# Antibody swaps against a Sphingomonas acyl-CoA thioesterase

The target, an acyl-CoA thioesterase from Sphingomonas: MLGHINNVAMAALFESGRVRFNKAMDLSGWHGHRWLVAKVEINYLAEGHFPGDVEIATGVGDIGTRSWYLLSTAFQNGEPIATCDTVIVMSGGVNATALPLEFRAGLEAHRIRRG

The starting antibody Fv, numbered sequentially along each chain: VH: QVQLQESGPGLVKPSETLSLTCTVSGGSISSSSYYWGWIRQPPGKGLEWIGSILRGESTYYNPSLKSRVTISVDTSKNQFSLKMNSMTAADTAVYYCAREIPDLDLKTLGMLPDFLDYWGQGTLVTVSS VL: QSALTQPPSVSGAPGQRVAISCTGSSANIGAGSLVHWYQQLPRTAPKLLIYGNSERFSGVPDRFSGSQSGTSASLVITGLQPEDEADYFCQSYDLGLSAAVFGTGTKVTVL

The predicted pose of the binder on its target:
């Protein structure tokens, strides 16, 4: 049995990274706001292998009025093996709602640029 | 706080090119978070969006003006500029620069111009012989 | 002509409520484009008042509120004060025109 990380496992690793990032940012404390994932794009750069020594780095990409990107990179043994670009939409119930500008400022503080 | 200040000539002859510069302070024009826009207002009339630029890479122009307009960035001076060719009397207006918050089009995932949170004080440009 | 239409003027006495409509179409507000509002005091630049249909910009008093329904939006000023005398513009994005579009503007007069 090959020990390579399949696409479902890679997506799960990236999701765990986003959950940890959002928690560390204290983003879950914003009243009345829910976050919905609108898009996930994974680019595979190299084959990864279990058992896990995969590191996930996540930061904020482009920020819109109602949405923002989270940009993640997966590393194994110091080498990038995949990237994940995620579009998150802020929801006020039934429809997307504008980001409060204070919340946007928090996202701005964690902006990164992927080269 | 981000502040914007327009500069440039107040008088332009018909058929000449308008050149205006907006100096940004309290923030970086190189930020990928914001677009930098130009808006104009003929005396006693409403507001017209001219165009916006992100990081010197992506430009959006009002299609009604696109053939005459160029917006550019000078990151070393933290400035962005408007050039508008072939000026006529109809182009007499107060010209504003502003910082723009973009929106993400959820169908195409492209960024679109949305709203303007900080404005310059405006500069009157008169087109006269 | 204008993609967003507003009444040319509205007036009210101090303390009263005034409402400013912004009528759009299926190409802008009806397509889900957000509506923003700007206050322009005489001989000054516009200032952001409301963004994202209903969010107040920093420092804007809570007597200003915005809403959107269908293809239209509304700005409401309660407790009208003399300093509210200004021009008010709505703004959205029009997918058909591929442009940000401003409303025709409304002059608020405080009697």

Every structure and binding outcome here was predicted by computation, and none was measured.

## Step 1. VH Leu104Asn + VL Leu34His

These leucines, in CDR-H3 and CDR-L1, had no assignable contacts because the starting design could not be placed reliably on the target. The calculation disfavored the pair. The variant's placement was also uncertain, so contacts offered no explanation.

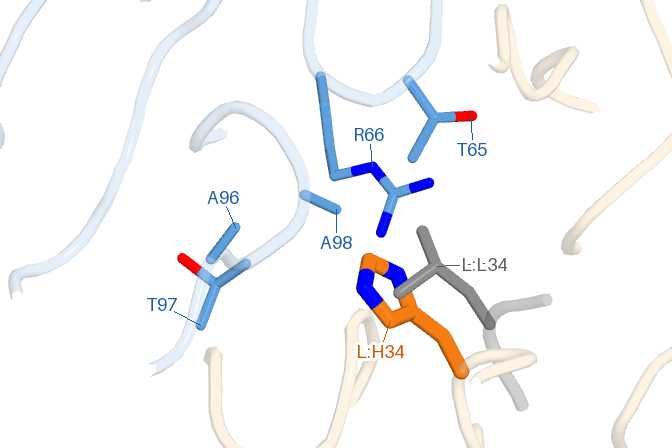
VL Leu34His near target Thr65, Arg66 and Ala96 to Ala98, with the old side chain gray, the new one orange and target residues blue. The close-ups each come from a single predicted structure, whose polar contacts are dashed; a bond that most other predictions lack is treated as absent in the text.

## Step 2. VH Phe115Tyr

VH Phe115, in CDR-H3, likewise had no known partner. This swap was favored, and the variant became the parent, the design on which later swaps were built. The antibody now had a defined position, with the tyrosine against target loop residue Thr65. The added hydroxyl may suit that partly polar surface, although no hydrogen bond was evident.

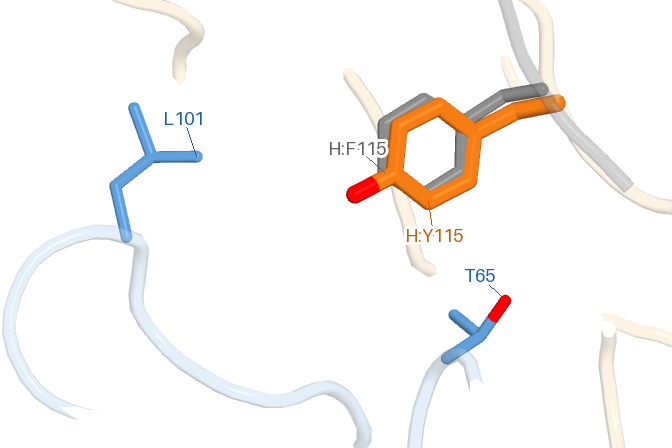
VH Phe115Tyr with target Thr65 and Leu101.

## Step 3. VH Leu109Asn + VL Ser33Leu + VL Gly52Ile

VH Leu109 lay against target strand residue Lys39, VL Ser33 had no consistent partner, and the VL Gly52 backbone hydrogen-bonded to target Thr97. The calculation strongly disfavored the trio. No dependable binding geometry remained. Losing a nonpolar contact or crowding the glycine's position could each have been responsible.

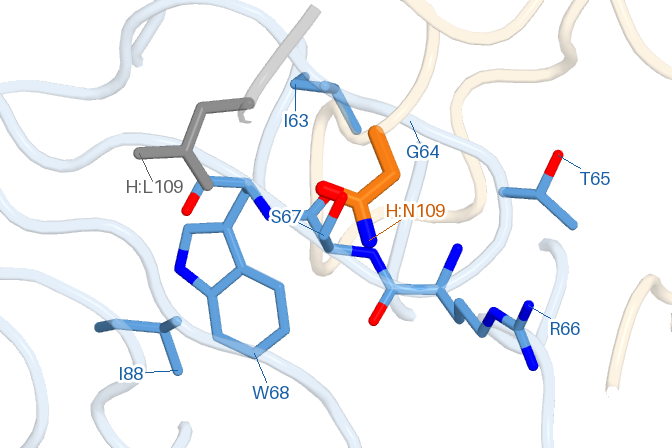
VH Leu109Asn overlaid on the parent's pose, with target Ile63 to Trp68 and Ile88.

## Step 4. VH Leu54Tyr + VL Phe57Tyr + VL Leu95Tyr

Of these residues, only VL Phe57 in CDR-L2 had a steady contact, with Leu101 on a target helix. The combination was favored and carried forward.

VH Tyr54, in CDR-H2, hydrogen-bonded to target Asp62, and neighboring VH Arg55 gained a salt bridge to the same carboxylate. VL Tyr57 kept the Leu101 contact, VL Tyr95 found no partner, and VH Leu104 loosened from target Val87. The bonds to Asp62 plausibly helped, though the swaps were not separated here.

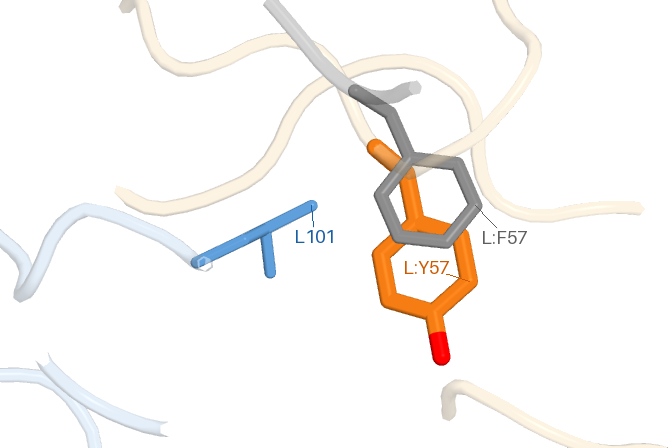
VL Phe57Tyr with target Leu101.

## Step 5. VH Ser32Pro

VH Ser32, in CDR-H1, hydrogen-bonded to target Asp62 and Arg111. Proline was disfavored by the calculation. It rested against Arg111 and bonded to it through the backbone, but had no hydroxyl for Asp62. VH Tyr54 and Arg55 also lost Asp62, and VH Tyr34 lost its hydrogen bond to target Glu108, suggesting that the serine supported a wider polar network.

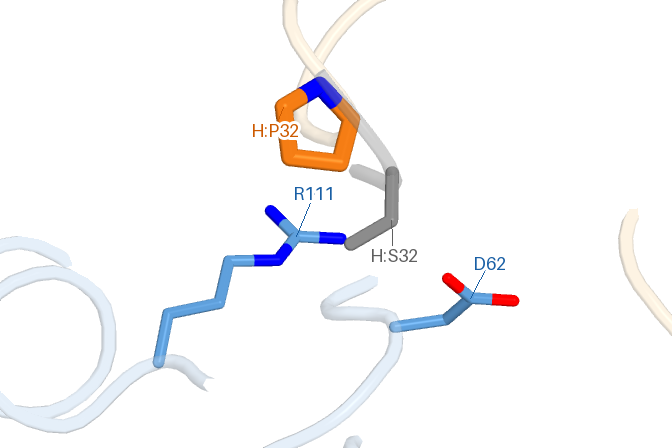
VH Ser32Pro with target Asp62 and Arg111.

## Step 6. VH Tyr54Trp

The parent's tyrosine hydrogen-bonded to target Asp62. The calculation disfavored tryptophan, which only grazed that aspartate. The VH Arg55 salt bridge, the VH Tyr34 bond to Glu108 and the VH Ile101 contact with target Gly64 disappeared too. A well-placed hydroxyl probably mattered more here than aromatic bulk.

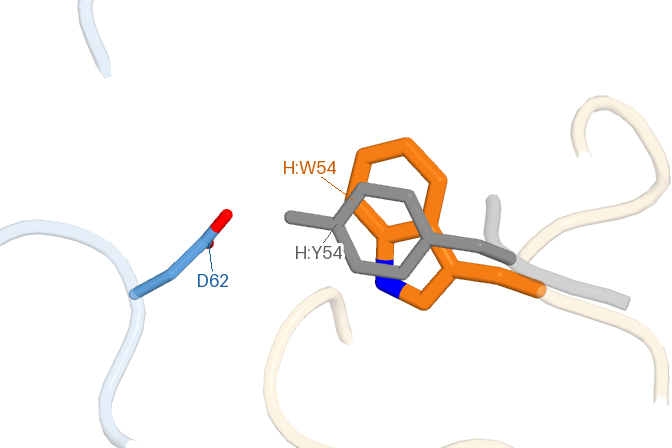
VH Tyr54Trp with target Asp62.

## Step 7. VH Pro102Asn + VL Leu34Ile

VH Pro102, in CDR-H3, hydrogen-bonded through its backbone to target Thr65, while VL Leu34 leaned on Thr65 and Arg66. Together the swaps were strongly disfavored, and the antibody could no longer be placed with confidence. Proline's ring may have held the backbone ready for bonding, but the leucine swap could also have caused the loss.

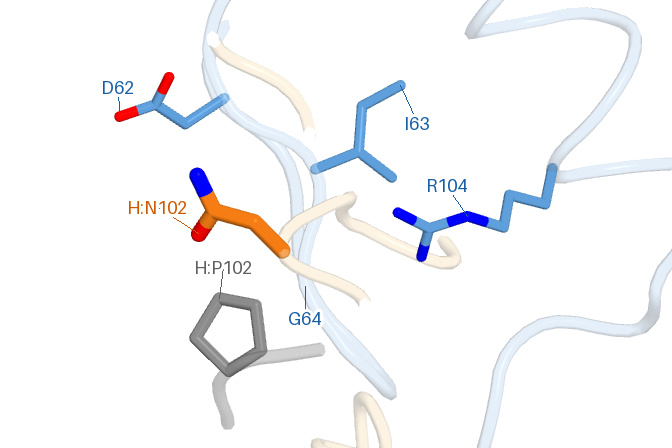
VH Pro102Asn overlaid on the parent's pose, with target Asp62, Ile63, Gly64 and Arg104.

## Step 8. VH Pro102Val + VL Leu34Tyr

The same two residues on the target's Thr65–Arg66 loop received different replacements. Again the calculation strongly disfavored the result, and no reliable pose emerged. Valine is nonpolar but lacks proline's backbone constraint, and tyrosine is much larger than leucine. Either change might have spoiled the fit.

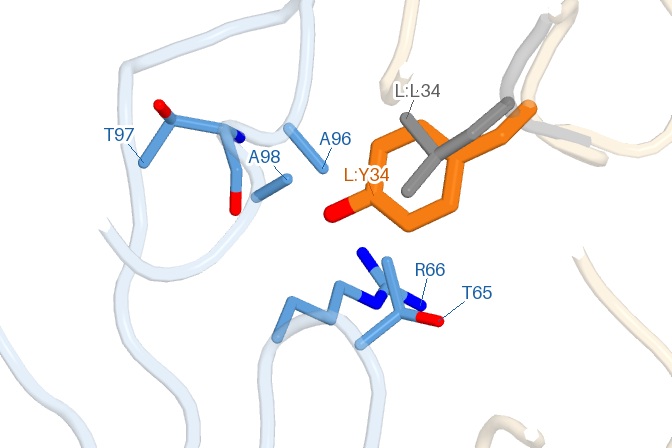
VL Leu34Tyr with target Thr65, Arg66 and Ala96 to Ala98.

## Step 9. VH Ser32Arg + VH Asp103Asn

VH Ser32 bonded to target Asp62 and Arg111. VH Asp103, in CDR-H3, lay along target Thr65 and formed a salt bridge with Arg66. This pair was heavily disfavored, leaving the binding geometry unresolved. Removing the negative charge beside Arg66 and adding a positive one near Arg111 were both plausible costs.

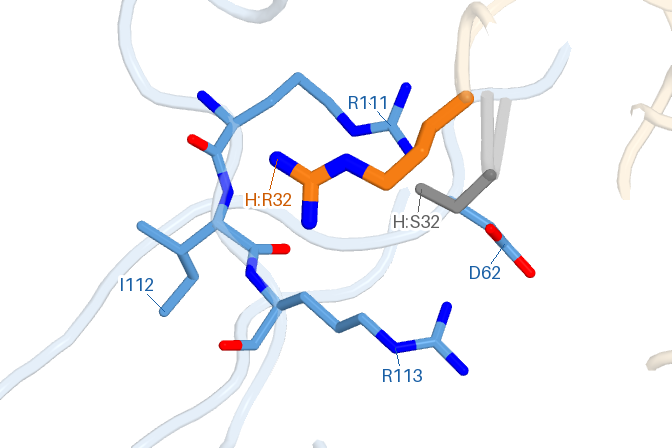
VH Ser32Arg with target Asp62, Arg111, Ile112 and Arg113.

## Step 10. VL Glu55Ile

VL Glu55, in CDR-L2, only brushed target Ala98 and Pro100. Isoleucine was strongly disfavored by the calculation, and the variant had no settled position. Such light contacts did not explain so large an effect.

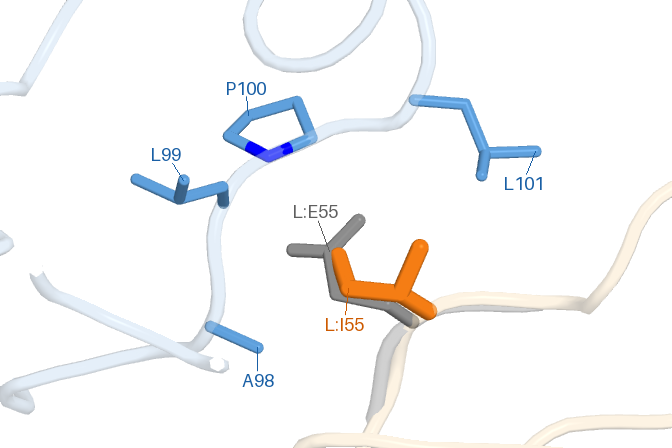
VL Glu55Ile with target Ala98, Leu99, Pro100 and Leu101.

## Step 11. VH Ser32Leu + VH Asp103Ile

These swaps made two polar residues hydrophobic: the serine bonded to target Asp62 and Arg111, and the aspartate paired with target Arg66. The calculation disfavored them by a wide margin, yielding no trustworthy pose. Neither new side chain could hydrogen-bond to those charged partners, a likely cost that could not be divided between them.

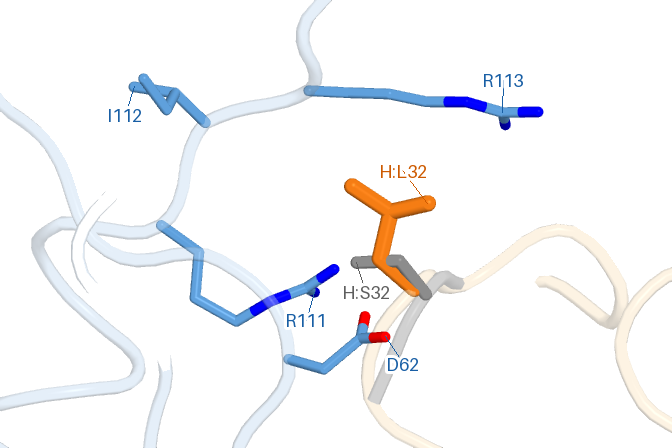
VH Ser32Leu overlaid on the parent's pose, with target Asp62, Arg111, Ile112 and Arg113.

## Step 12. VH Leu104Ile + VL Gly32Asn

VH Leu104 made glancing contact with target Arg66, Ser67, Val87 and Val89. VL Gly32, in CDR-L1, hydrogen-bonded to Arg66 through its backbone. The calculation favored the pair, making it the new parent. Isoleucine settled against strand residue Ser67, and asparagine preserved the backbone bond. Branching nearer the backbone may have given VH Ile104 a snugger fit, but neither swap was tested alone.

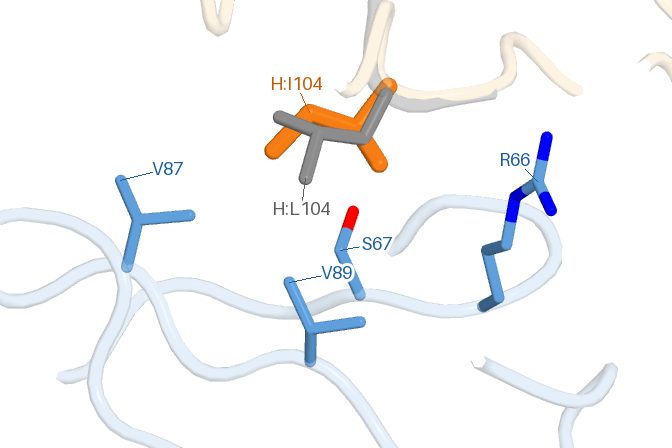
VH Leu104Ile with target Arg66, Ser67, Val87 and Val89.

## Step 13. VL Leu34Val

The leucine still lay against target Thr65 and Arg66. Shortening it to valine was strongly disfavored. Valine reached only Arg66, the pose shifted, and VH Ser32, Tyr54 and Tyr34 lost their bonds to target Asp62 or Glu108. Leucine's shape may have helped set the angle of the whole Fv.

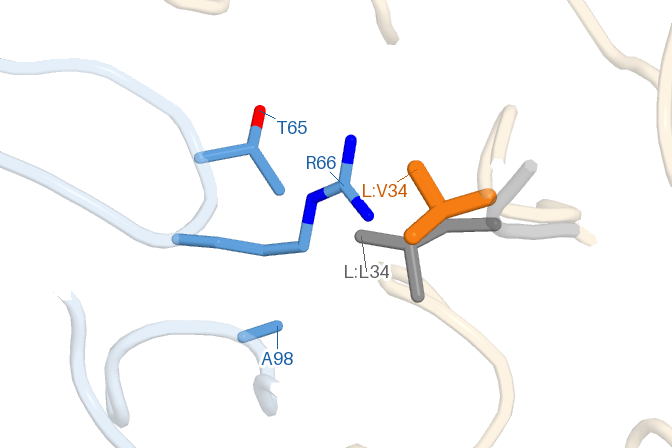
VL Leu34Val with target Thr65, Arg66 and Ala98.

## Step 14. VH Ile101Asn

VH Ile101, in CDR-H3, nestled against target Gly64 and helix residue Arg104. The calculation strongly disfavored asparagine. It hydrogen-bonded to Arg104, and VH Met111 gained contact with target Tyr69, but the VH Tyr34 and Tyr54 hydrogen bonds were lost. A new polar bond apparently could not replace isoleucine's nonpolar fit.

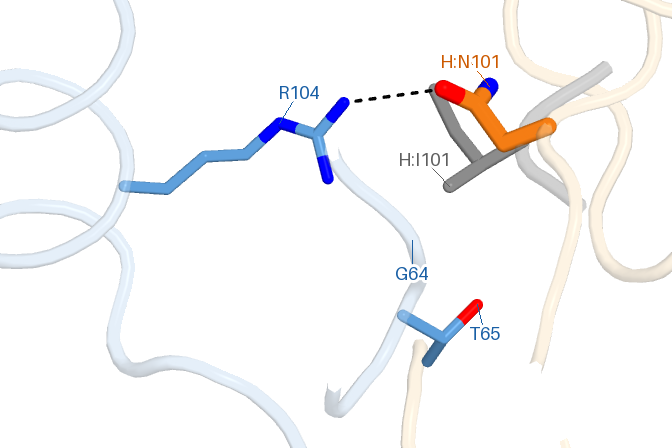
VH Ile101Asn with target Gly64, Thr65 and Arg104.

## Step 15. VH Ile101Ala

The same isoleucine, against target Gly64 and Arg104, was trimmed to alanine. This was disfavored too, though less severely. Alanine only skimmed Thr65 and Arg104. CDR-H1 rearranged its bonds: VH Ser31 gained one to target Arg111 and VH Ser33 switched from Arg111 to Glu108, while VH Ser32 lost Asp62 and VH Tyr34 lost Glu108. The position seemed to need both bulk and hydrophobicity.

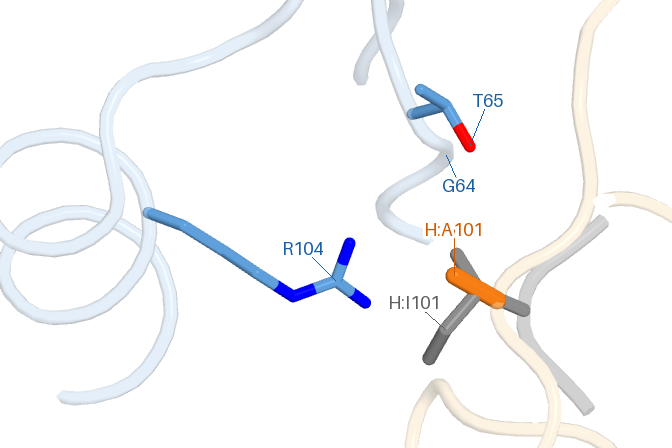
VH Ile101Ala with target Gly64, Thr65 and Arg104.

## Step 16. VH Tyr54Leu + VL Leu34Pro

VH Tyr54 bonded to target Asp62, and VL Leu34 touched target Thr65 and Arg66. The calculation disfavored the combination. VH Leu54 had no steady partner, and VL Pro34 reached only Arg66.

VH Ser33, Asp103 and Ile104 gained contacts with target Glu108, the Thr65 backbone and Gly64, respectively. However, VH Ser32 lost Asp62, VH Tyr34 lost Glu108 and VH Ile101 lost Gly64. The weakened polar network probably contributed, though the contacts did not clearly explain why this cost less than VL Leu34Val alone.

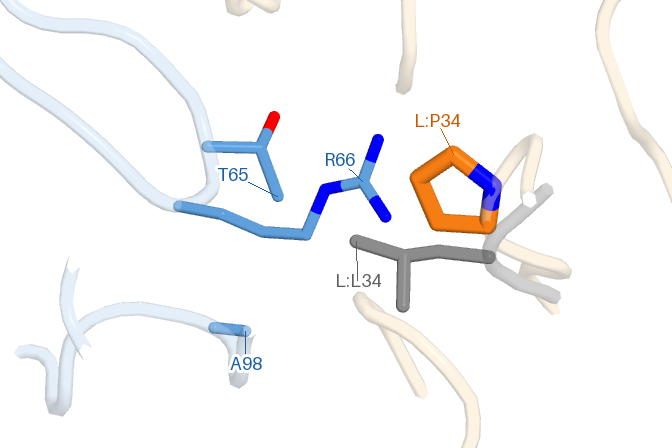
VL Leu34Pro with target Thr65, Arg66 and Ala98.

## Step 17. VH Asp114Gly + VL Ser54Asp

VH Asp114, in CDR-H3, hydrogen-bonded to target Thr65, while VL Ser54, in CDR-L2, had no regular partner. The pair was favored by the calculation and retained.

Glycine scarcely reached Thr65, and VL Asp54 made no steady contact. VH Ile101 now pressed against Thr65 and bonded to it through the backbone, VH Leu106 met target Ala96, and VL Leu34 lost its Thr65 contact. Glycine may have let CDR-H3 settle closer, although the added VL charge could also have contributed.

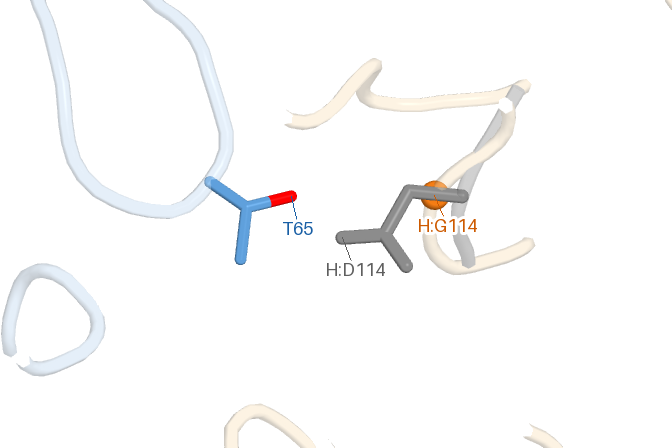
VH Asp114Gly with target Thr65.

## The final design and what the target wants

The step 17 variant was the best overall: VH: QVQLQESGPGLVKPSETLSLTCTVSGGSISSSSYYWGWIRQPPGKGLEWIGSIYRGESTYYNPSLKSRVTISVDTSKNQFSLKMNSMTAADTAVYYCAREIPDIDLKTLGMLPGYLDYWGQGTLVTVSS VL: QSALTQPPSVSGAPGQRVAISCTGSSANIGANSLVHWYQQLPRTAPKLLIYGNDERYSGVPDRFSGSQSGTSASLVITGLQPEDEADYFCQSYDYGLSAAVFGTGTKVTVL

It carried VH Leu54Tyr + Leu104Ile + Asp114Gly + Phe115Tyr and VL Gly32Asn + Ser54Asp + Phe57Tyr + Leu95Tyr. The calculation strongly favored it over the start, with moderate confidence in the interface.

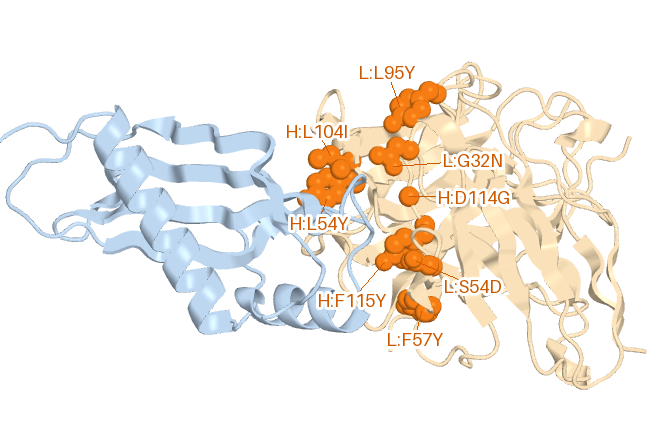
The final complex, with the target pale blue, the antibody pale orange and side chains that differ from the start as orange spheres.

The predictions favored a close grip on the target's Gly64–Arg66 loop. That meant a bulky nonpolar VH Ile101, backbone bonding from VH Pro102, a negative VH Asp103 for Arg66, tyrosine at VH 115 and leucine at VL 34. The evidence for the proline and aspartate came from their contacts and from paired swaps only.

Beside that loop, the predictions favored hydroxyl groups for the target's acids, with VH Tyr54 at Asp62 and VH Tyr34 at Glu108. Nonpolar VH Ile104, Leu106 and Leu109 covered target Ser67, Val89, Ala96, Ala38 and Lys39. VL Tyr51, Glu55 and Tyr57 lined target Ala98 to Leu101, with the framework residue Tyr51 also bonding to the target backbone.

The calculation argued against shrinking VH Ile101 or making it polar, enlarging VH Tyr54, shortening VL Leu34, or putting isoleucine at VL 55. Every variant that replaced VH Ser32 was disfavored as well. VH Arg55 ended close to target Arg113, a possible repulsion that was never tested.